The antibody fragment studied here covered a mixed surface of helix, strand and loop on a segment of a Flavobacterium SDR family NAD(P)-dependent oxidoreductase. The patch offered aliphatic side chains, charged groups and exposed backbone. Structures and binding outcomes were all computed, with outcomes estimated from predicted interface scores, and nothing was measured.

Target: MEKNTINTILITGGAGFIGSNLCEYFLSKGNKVVCLDNFATGHRHNLKDFIDHPNFLLIEGDIRNPADCEKAVQ

Starting heavy (VH) and light (VL) chains: VH: EVQLVESGGGLVQPGGSLRLSCAASGFSLNYSQIHWVRQSPGKGLEWVARIQPENDIKRYADSVKGRFTISADTSKNTAYLQMNSLRAEDTAIYYCSRPTWTNNGLEVYWGQGTLVTVSS VL: DIQMTQSPILLSASVGDRVTITCRASQDVSYNLAWYQQRTNGSPRLLIYSANNLQSGVPSRFSGSRSGTDFTLTISSLQPEDIADYYCQQYNFRLLTFGAGTKVEIK

Modelled complex:
């Protein structure tokens, strides 16, 4: 059995089409996933299947806002 | 140093209520997840509930759903488990725990536990 | 609901033996499985996370593996300090589940 590499993964724009699939993929590999999204183009329905996942954290915020970035990298 | 301290356990009659506290230090509850896990005498571990305050996520085991309520007061950095309609089978040591991902992988912190006894 | 079927319930072995504890998940939990050790009067201690990753400070005689929904914890050479209860736990779904536990003792 190959050893699985586990990290905390930050996905900016994680509520977008591509981003949400990345969130789900990394969650399926045992990673903690932090999604930072301001919902300008992202949609909450893209997260519905894994929002409850114990390793998932959504931070509603903007990458341009230092305070939101600080929350995301905690 | 990360620390969790449970309190509020005790002896209570069936049908009664208790509120457990999990005082946290060394980290902020706001972006964390806190679990309650119980262990009855001579039995194994049973996950009870979890809270993730940032996303307003509260989840419960079927055995306690409708009777227990998990909550957090982030200004006091404390999580709570309100236990209502207590039954003999709720007798257990109740732990709070906090999983956290670090550069060294997953670490899980546990309190010392608080005993709840439900007996006539 | 996800059920974790853990076996054996009781494992008696000699010092130096290779011992194996298994858990079977009722559904796919991917790699989201942990193994915990609990000694008498102690809080649980994480041994293995993400199915096969050894927690820092845990002796290298402990290892974990996954084959589909079947998970194993192996102690390559049982030591006296390994007398404890062992639990698997899945954390893939919104509701978490422990296995029923395995008591390991020295015969």

Numbering runs sequentially along each chain. Antibody residues are labelled heavy or light, and unlabelled residues belong to the target. Each mutant was built on and compared with the reference, the best design up to that point.

The first mutant changed heavy arginine 50 to lysine and heavy arginine 59 to glutamate. The former had hydrogen-bonded to the target's Asp52 backbone and rested on Pro54, while the latter formed a salt bridge with Asp52. Predicted affinity fell, and no reliable pose emerged. Lysine may have been a poor stand-in for arginine's broad guanidinium group, or glutamate may have repelled Asp52.

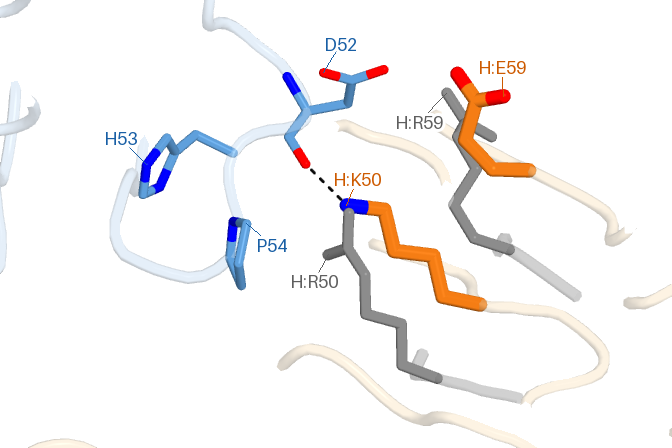
Heavy arginine 50 to lysine and arginine 59 to glutamate near Asp52 and Pro54, with old side chains gray, new ones orange and target residues blue. These views use one predicted model apiece and draw its polar contacts as dashes; the text counts only contacts that most of the models share.

Light serine 30 to asparagine was paired with light tyrosine 91 to methionine. The serine had touched Ser28 and bonded to its backbone, and the tyrosine lay against the target's Asn55. The modelled interface improved, making this the reference. Light Asn30 still touched Ser28, and light Met91 only grazed the target. Light Asn32 gained a hydrogen bond to Asn55 and light Asn92 one to His53, perhaps because removing the ring made room.

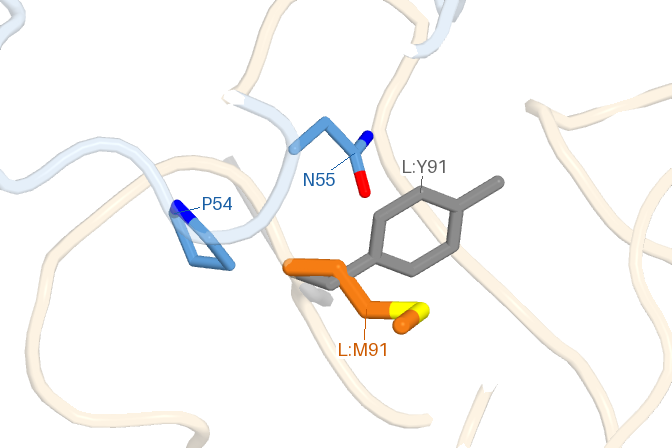
Light tyrosine 91 to methionine beside the target's Pro54 and Asn55.

Next came heavy tyrosine 31 to serine, at a position touching Ile59 and Lys71, and light leucine 95 to threonine, which had no persistent contact. The mutant was superior by the score and was kept. Serine merely brushed Gln74 and threonine stayed clear, but heavy Gln52 now bonded to the Phe56 backbone and heavy Glu54 paired with Lys71. The tyrosine had possibly obstructed that salt bridge.

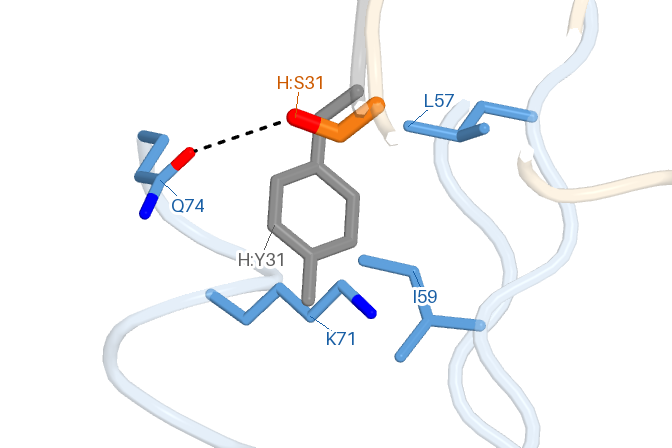
Heavy tyrosine 31 to serine near Ile59, Lys71 and Gln74.

Heavy arginine 59 to lysine altered the partner of Asp52, while heavy tryptophan 101 to tyrosine altered a ring resting on the target's Lys32 and Asn55. Predicted affinity fell sharply, and the complex could not be placed with confidence. Both substitutions were conservative, but tyrosine may have covered too little of the surface that the indole had occupied.

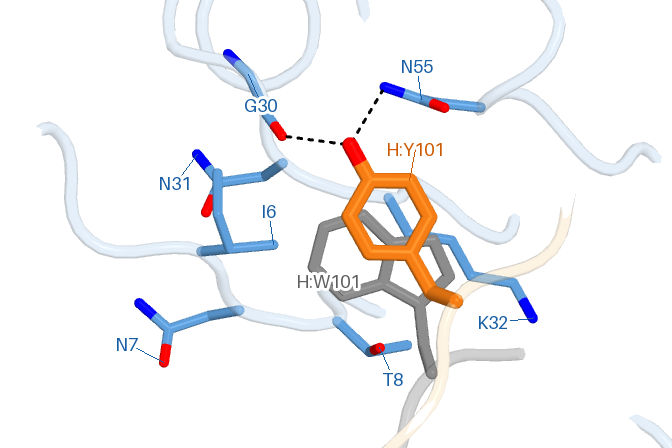
Heavy tryptophan 101 to tyrosine near the target's Ile6, Lys32 and Asn55.

Heavy asparagine 55 to valine came with heavy glycine 105 to leucine. The asparagine had touched Leu58 and bonded to its backbone, whereas the glycine made no lasting contact. The modelled interface deteriorated greatly, leaving no dependable pose. Valine's side chain cannot hydrogen-bond, and leucine could also have distorted CDR-H3.

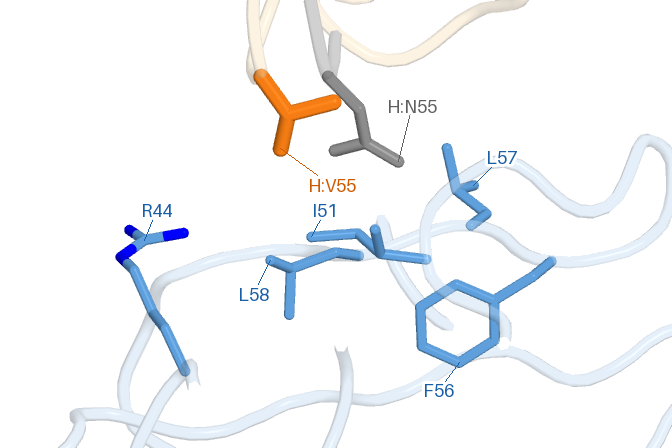
Heavy asparagine 55 to valine near Phe56, Leu57 and Leu58.

Another mutant combined heavy glutamate 54 to histidine with light asparagine 92 to aspartate. The glutamate had touched Leu57 and paired with Lys71, and the asparagine had skimmed His53 and Pro54. It was inferior by the score. Histidine kept Leu57 and bonded to the Leu58 backbone, while aspartate bonded to His53, but these gains apparently did not repay the lost salt bridge.

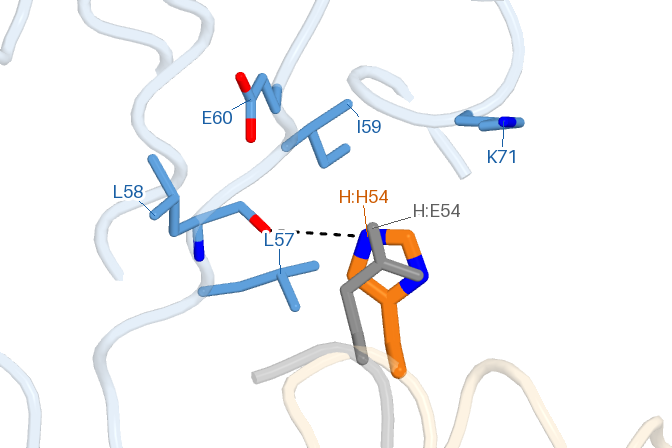
Heavy glutamate 54 to histidine near Leu57, Leu58 and Lys71.

Light tyrosine 31 to phenylalanine, light asparagine 52 to aspartate and light arginine 94 to lysine were tried together. The tyrosine had lain on Lys29 with its backbone bonded to that of Ser28, the asparagine had grazed Asn4, and the arginine had touched the target's Asp52. Predicted affinity rose, and all three were carried forward. Phenylalanine and lysine preserved the old contacts, while the aspartate's backbone bonded to Lys3. A negative charge near that lysine may have helped, though no substitution was isolated.

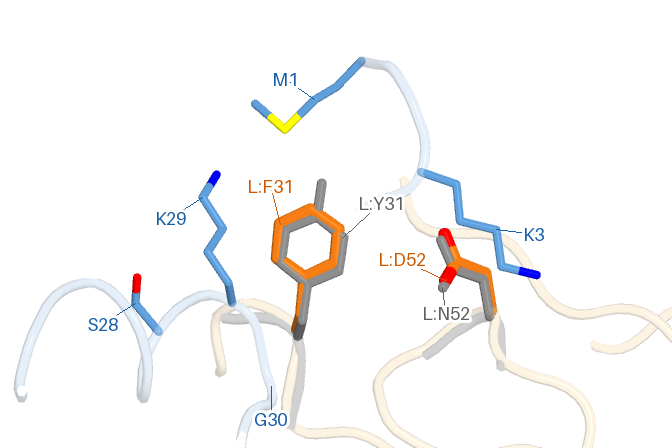
Light tyrosine 31 to phenylalanine and asparagine 52 to aspartate near Lys3, Ser28 and Lys29.

The heavy chain then received glutamate 54 to arginine, asparagine 55 to alanine and tryptophan 101 to proline. Respectively, the old residues had engaged the target's Leu57, Ile59 and Lys71; Leu58; and Ile6, Asn31, Lys32 and Asn55. The combination was expected to reduce affinity severely, and its pose was uncertain. Charge reversal beside Lys71, a lost amide or a lost ring could each have been responsible.

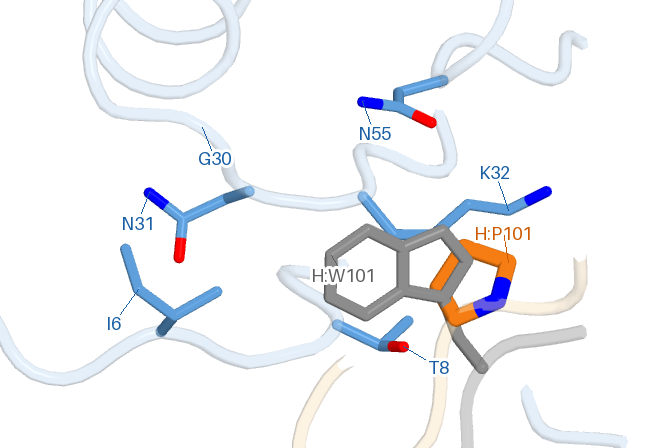
Heavy tryptophan 101 to proline, overlaid on the reference pose, near the target's Ile6, Lys32 and Asn55.

Heavy glutamine 52 to isoleucine changed the residue bonded to the Phe56 backbone, and light phenylalanine 31 to glutamine changed the one against Ser28 and Lys29. This mutant was far inferior by the score. Light Gln31 kept those contacts and light Asn92 bonded to His53, but isoleucine scarcely reached Phe56 and Leu57. The missing bond to Phe56 was the most visible explanation.

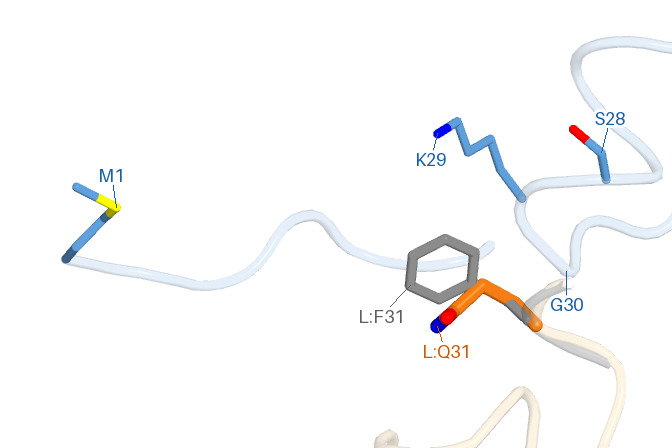
Light phenylalanine 31 to glutamine beside Ser28 and Lys29.

In CDR-L1, light asparagine 30 to serine accompanied light asparagine 32 to arginine. The first had touched Ser28, and the second had bonded to the target's His53, Asn55 and Leu27 backbone. Predicted affinity fell steeply, with no credible pose. Serine had been accommodated in the starting design, so the likelier cause was a long arginine crowding a site suited to a compact amide.

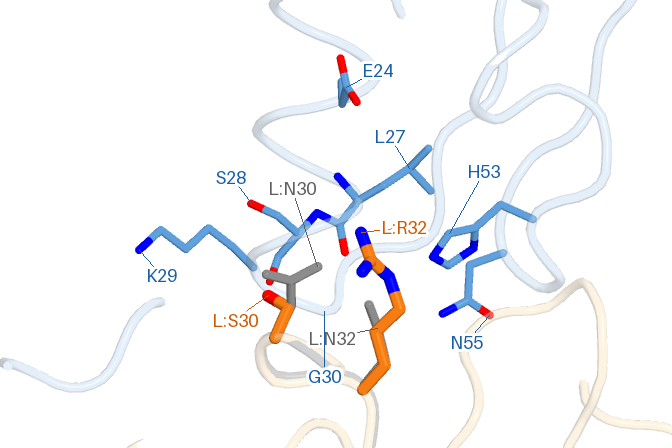
Light asparagine 30 to serine and asparagine 32 to arginine, overlaid on the reference pose, near the target's Leu27, Ser28, His53 and Asn55.

Heavy glutamate 54 to tyrosine was combined with light serine 50 to phenylalanine. Glutamate had contacted Leu57, Ile59 and Lys71, while serine had sat against Ile6 and Gly30, bonding to the latter's backbone. The modelled interface deteriorated badly, and no convincing arrangement was found. The rings probably sacrificed polar interactions while adding bulk that was hard to fit.

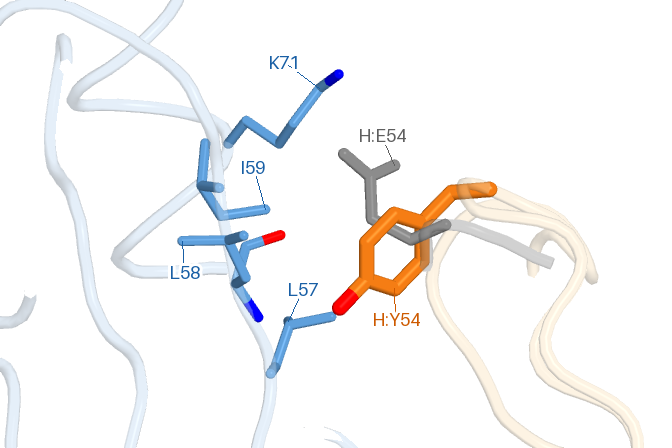
Heavy glutamate 54 to tyrosine, overlaid on the reference pose, near Leu57, Ile59 and Lys71.

Heavy serine 31 to proline and heavy arginine 59 to alanine replaced a residue grazing Gln74 and the salt-bridge partner of Asp52. The pair was expected to enhance affinity and became the reference. Proline settled against Leu57, perhaps also stiffening its loop, while alanine made no sustained contact. That salt bridge was thus dispensable here, so its loss alone seemed a poor explanation for the earlier results at this position.

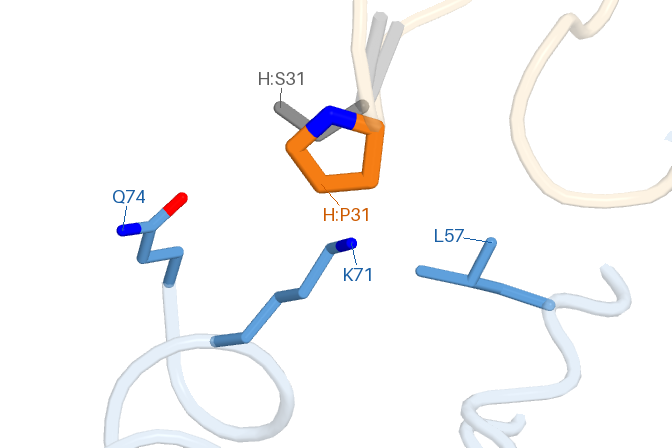
Heavy serine 31 to proline near Leu57, Lys71 and Gln74.

Heavy asparagine 55 to arginine and light serine 50 to glycine targeted the residues bonded to the backbones of Leu58 and Gly30. Predicted affinity fell. Arginine still touched Leu58 but lost the bond and approached the like-charged Arg44, while glycine lost contact altogether. Heavy Glu54 also slipped off Leu57 and Ile59. Both repulsion and the missing bonds plausibly contributed.

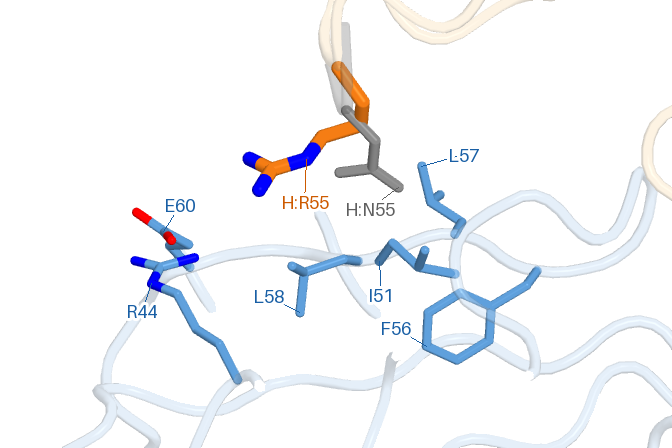
Heavy asparagine 55 to arginine near Arg44 and Leu58.

Heavy tryptophan 101 to isoleucine was tested with light asparagine 30 to glycine. The tryptophan had spanned the target's Ile6, Lys32 and Asn55, bonding to the last, and the asparagine had touched Ser28. The modelled interface deteriorated. Isoleucine retained only Lys32, glycine hardly reached Ser28, and light Ser50 no longer packed against Gly30. The smaller side chains apparently left the surface underfilled.

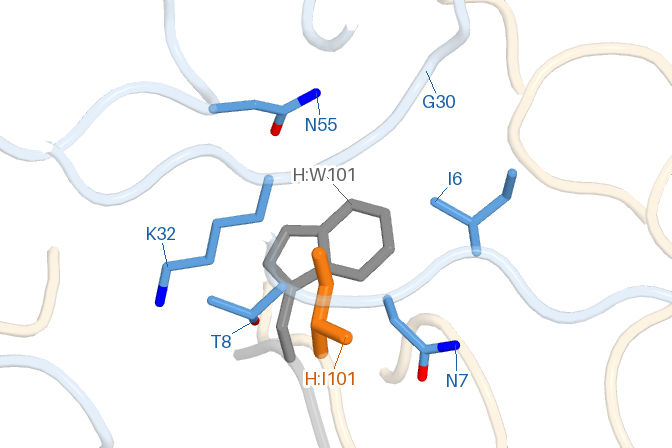
Heavy tryptophan 101 to isoleucine near the target's Ile6, Lys32 and Asn55.

Heavy isoleucine 57 to arginine, light serine 50 to valine and light asparagine 92 to glutamine altered contacts with the target's Asp52, with Ile6 and Gly30, and with His53, respectively. The mutant was much inferior by the score. Arginine touched Ile51 and paired with Asp52, glutamine kept the His53 bond, and light Asp52 gained a salt bridge to Lys3. However, valine packed without bonding to Gly30, light Phe31 left Ser28 and Lys29 for Met1, and heavy Arg50 left Pro54. These losses seemingly outweighed the new charge pairs.

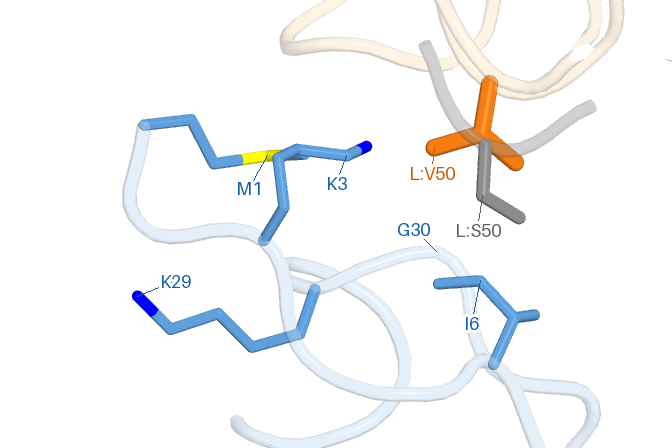
Light serine 50 to valine near Ile6 and Gly30.

Heavy asparagine 30 to serine, at a position just reaching Lys71, was joined by light leucine 96 to phenylalanine, at one resting on Pro54. Predicted affinity fell markedly, and the pose was unresolved. Since the asparagine had been peripheral, crowding of Pro54 by the larger ring seemed the likelier cause.

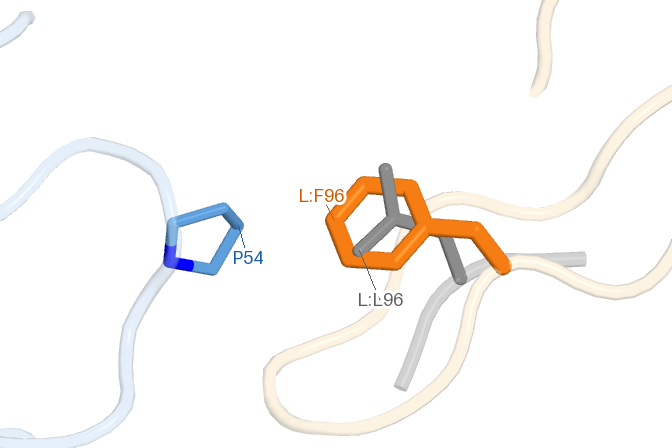
Light leucine 96 to phenylalanine beside Pro54.

Heavy arginine 50 to tryptophan came with light asparagine 53 to isoleucine. Arginine had bonded to the target's Asp52 backbone and touched Pro54, and asparagine had touched Ile6. The substitutions were expected to reduce affinity. Tryptophan covered Asp52, His53 and Pro54, and isoleucine reached Asn4 as well as Ile6. Yet the backbone bond disappeared, light Asn32 lost its His53 bond, and heavy Trp101 no longer packed on Asn55. Broader packing was apparently a poor trade.

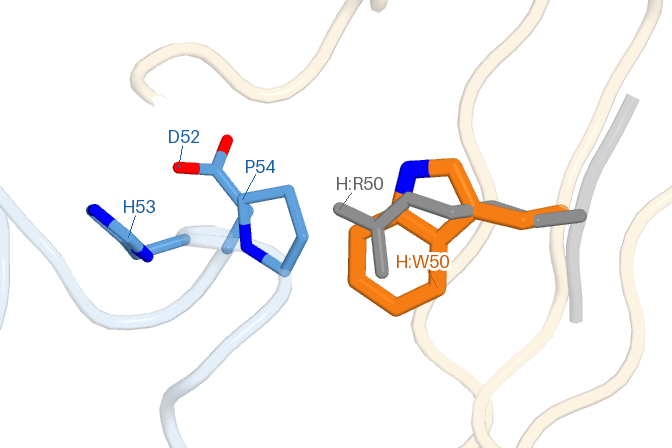
Heavy arginine 50 to tryptophan near the target's Asp52, His53 and Pro54.

Heavy glutamate 54 to aspartate and light asparagine 53 to valine changed the residues contacting Leu57, Ile59 and Lys71, and Ile6, respectively. The modelled interface deteriorated. Aspartate kept Leu57 and the salt bridge but lost Ile59, suggesting that length mattered as well as charge. Valine still touched Ile6, though giving up the amide may also have had a cost.

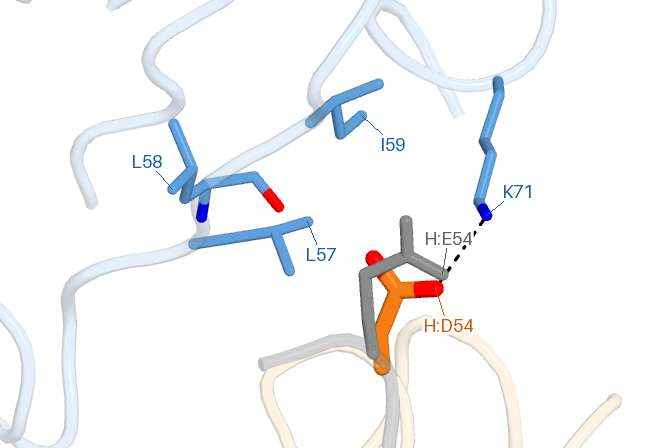
Heavy glutamate 54 to aspartate near Leu57, Ile59 and Lys71.

The best design was the reference that introduced heavy Pro31 and Ala59, and it also carried light Asn30, Phe31, Asp52, Met91, Lys94 and Thr95. It was far superior to the start by the score, although its predicted interface had only moderate confidence.

Final sequences: VH: EVQLVESGGGLVQPGGSLRLSCAASGFSLNPSQIHWVRQSPGKGLEWVARIQPENDIKAYADSVKGRFTISADTSKNTAYLQMNSLRAEDTAIYYCSRPTWTNNGLEVYWGQGTLVTVSS VL: DIQMTQSPILLSASVGDRVTITCRASQDVNFNLAWYQQRTNGSPRLLIYSADNLQSGVPSRFSGSRSGTDFTLTISSLQPEDIADYYCQQMNFKTLTFGAGTKVEIK

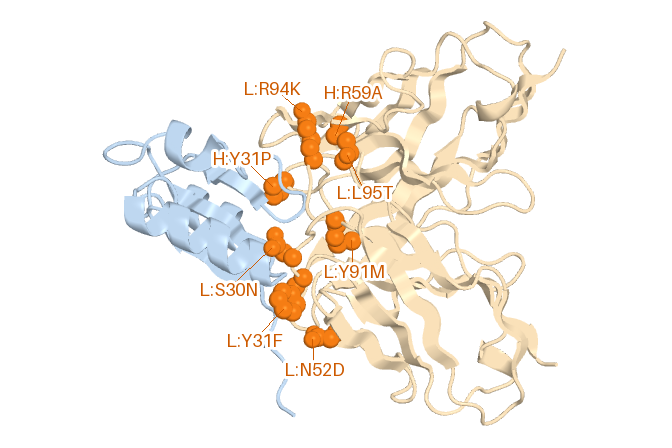
The final complex, with the target pale blue, the antibody pale orange and side chains differing from the start as orange spheres.

Because substitutions always came in groups, preferences at single positions remained inferences. The predictions favored polar side chains that reached the target's backbone: heavy Arg50 to Asp52, heavy Gln52 to Phe56, heavy Asn55 to Leu58, and small light Ser50 to Gly30. They also favored a compact amide at light 32, linking the target's Leu27, His53 and Asn55, and glutamate at heavy 54, long enough to touch Ile59 while pairing with Lys71.

For packing, the favored arrangement placed heavy Trp101 across the target's Ile6, Lys32 and Asn55, heavy Pro31 on Leu57, light Phe31 on Lys29 and light Leu96 on Pro54. The predictions argued against extra bulk at light 32, 50 and 96, a smaller residue at heavy 101, and positive charge near Arg44 or Lys71. Above all, they disfavored trading backbone hydrogen bonds for more hydrophobic contact or additional salt bridges.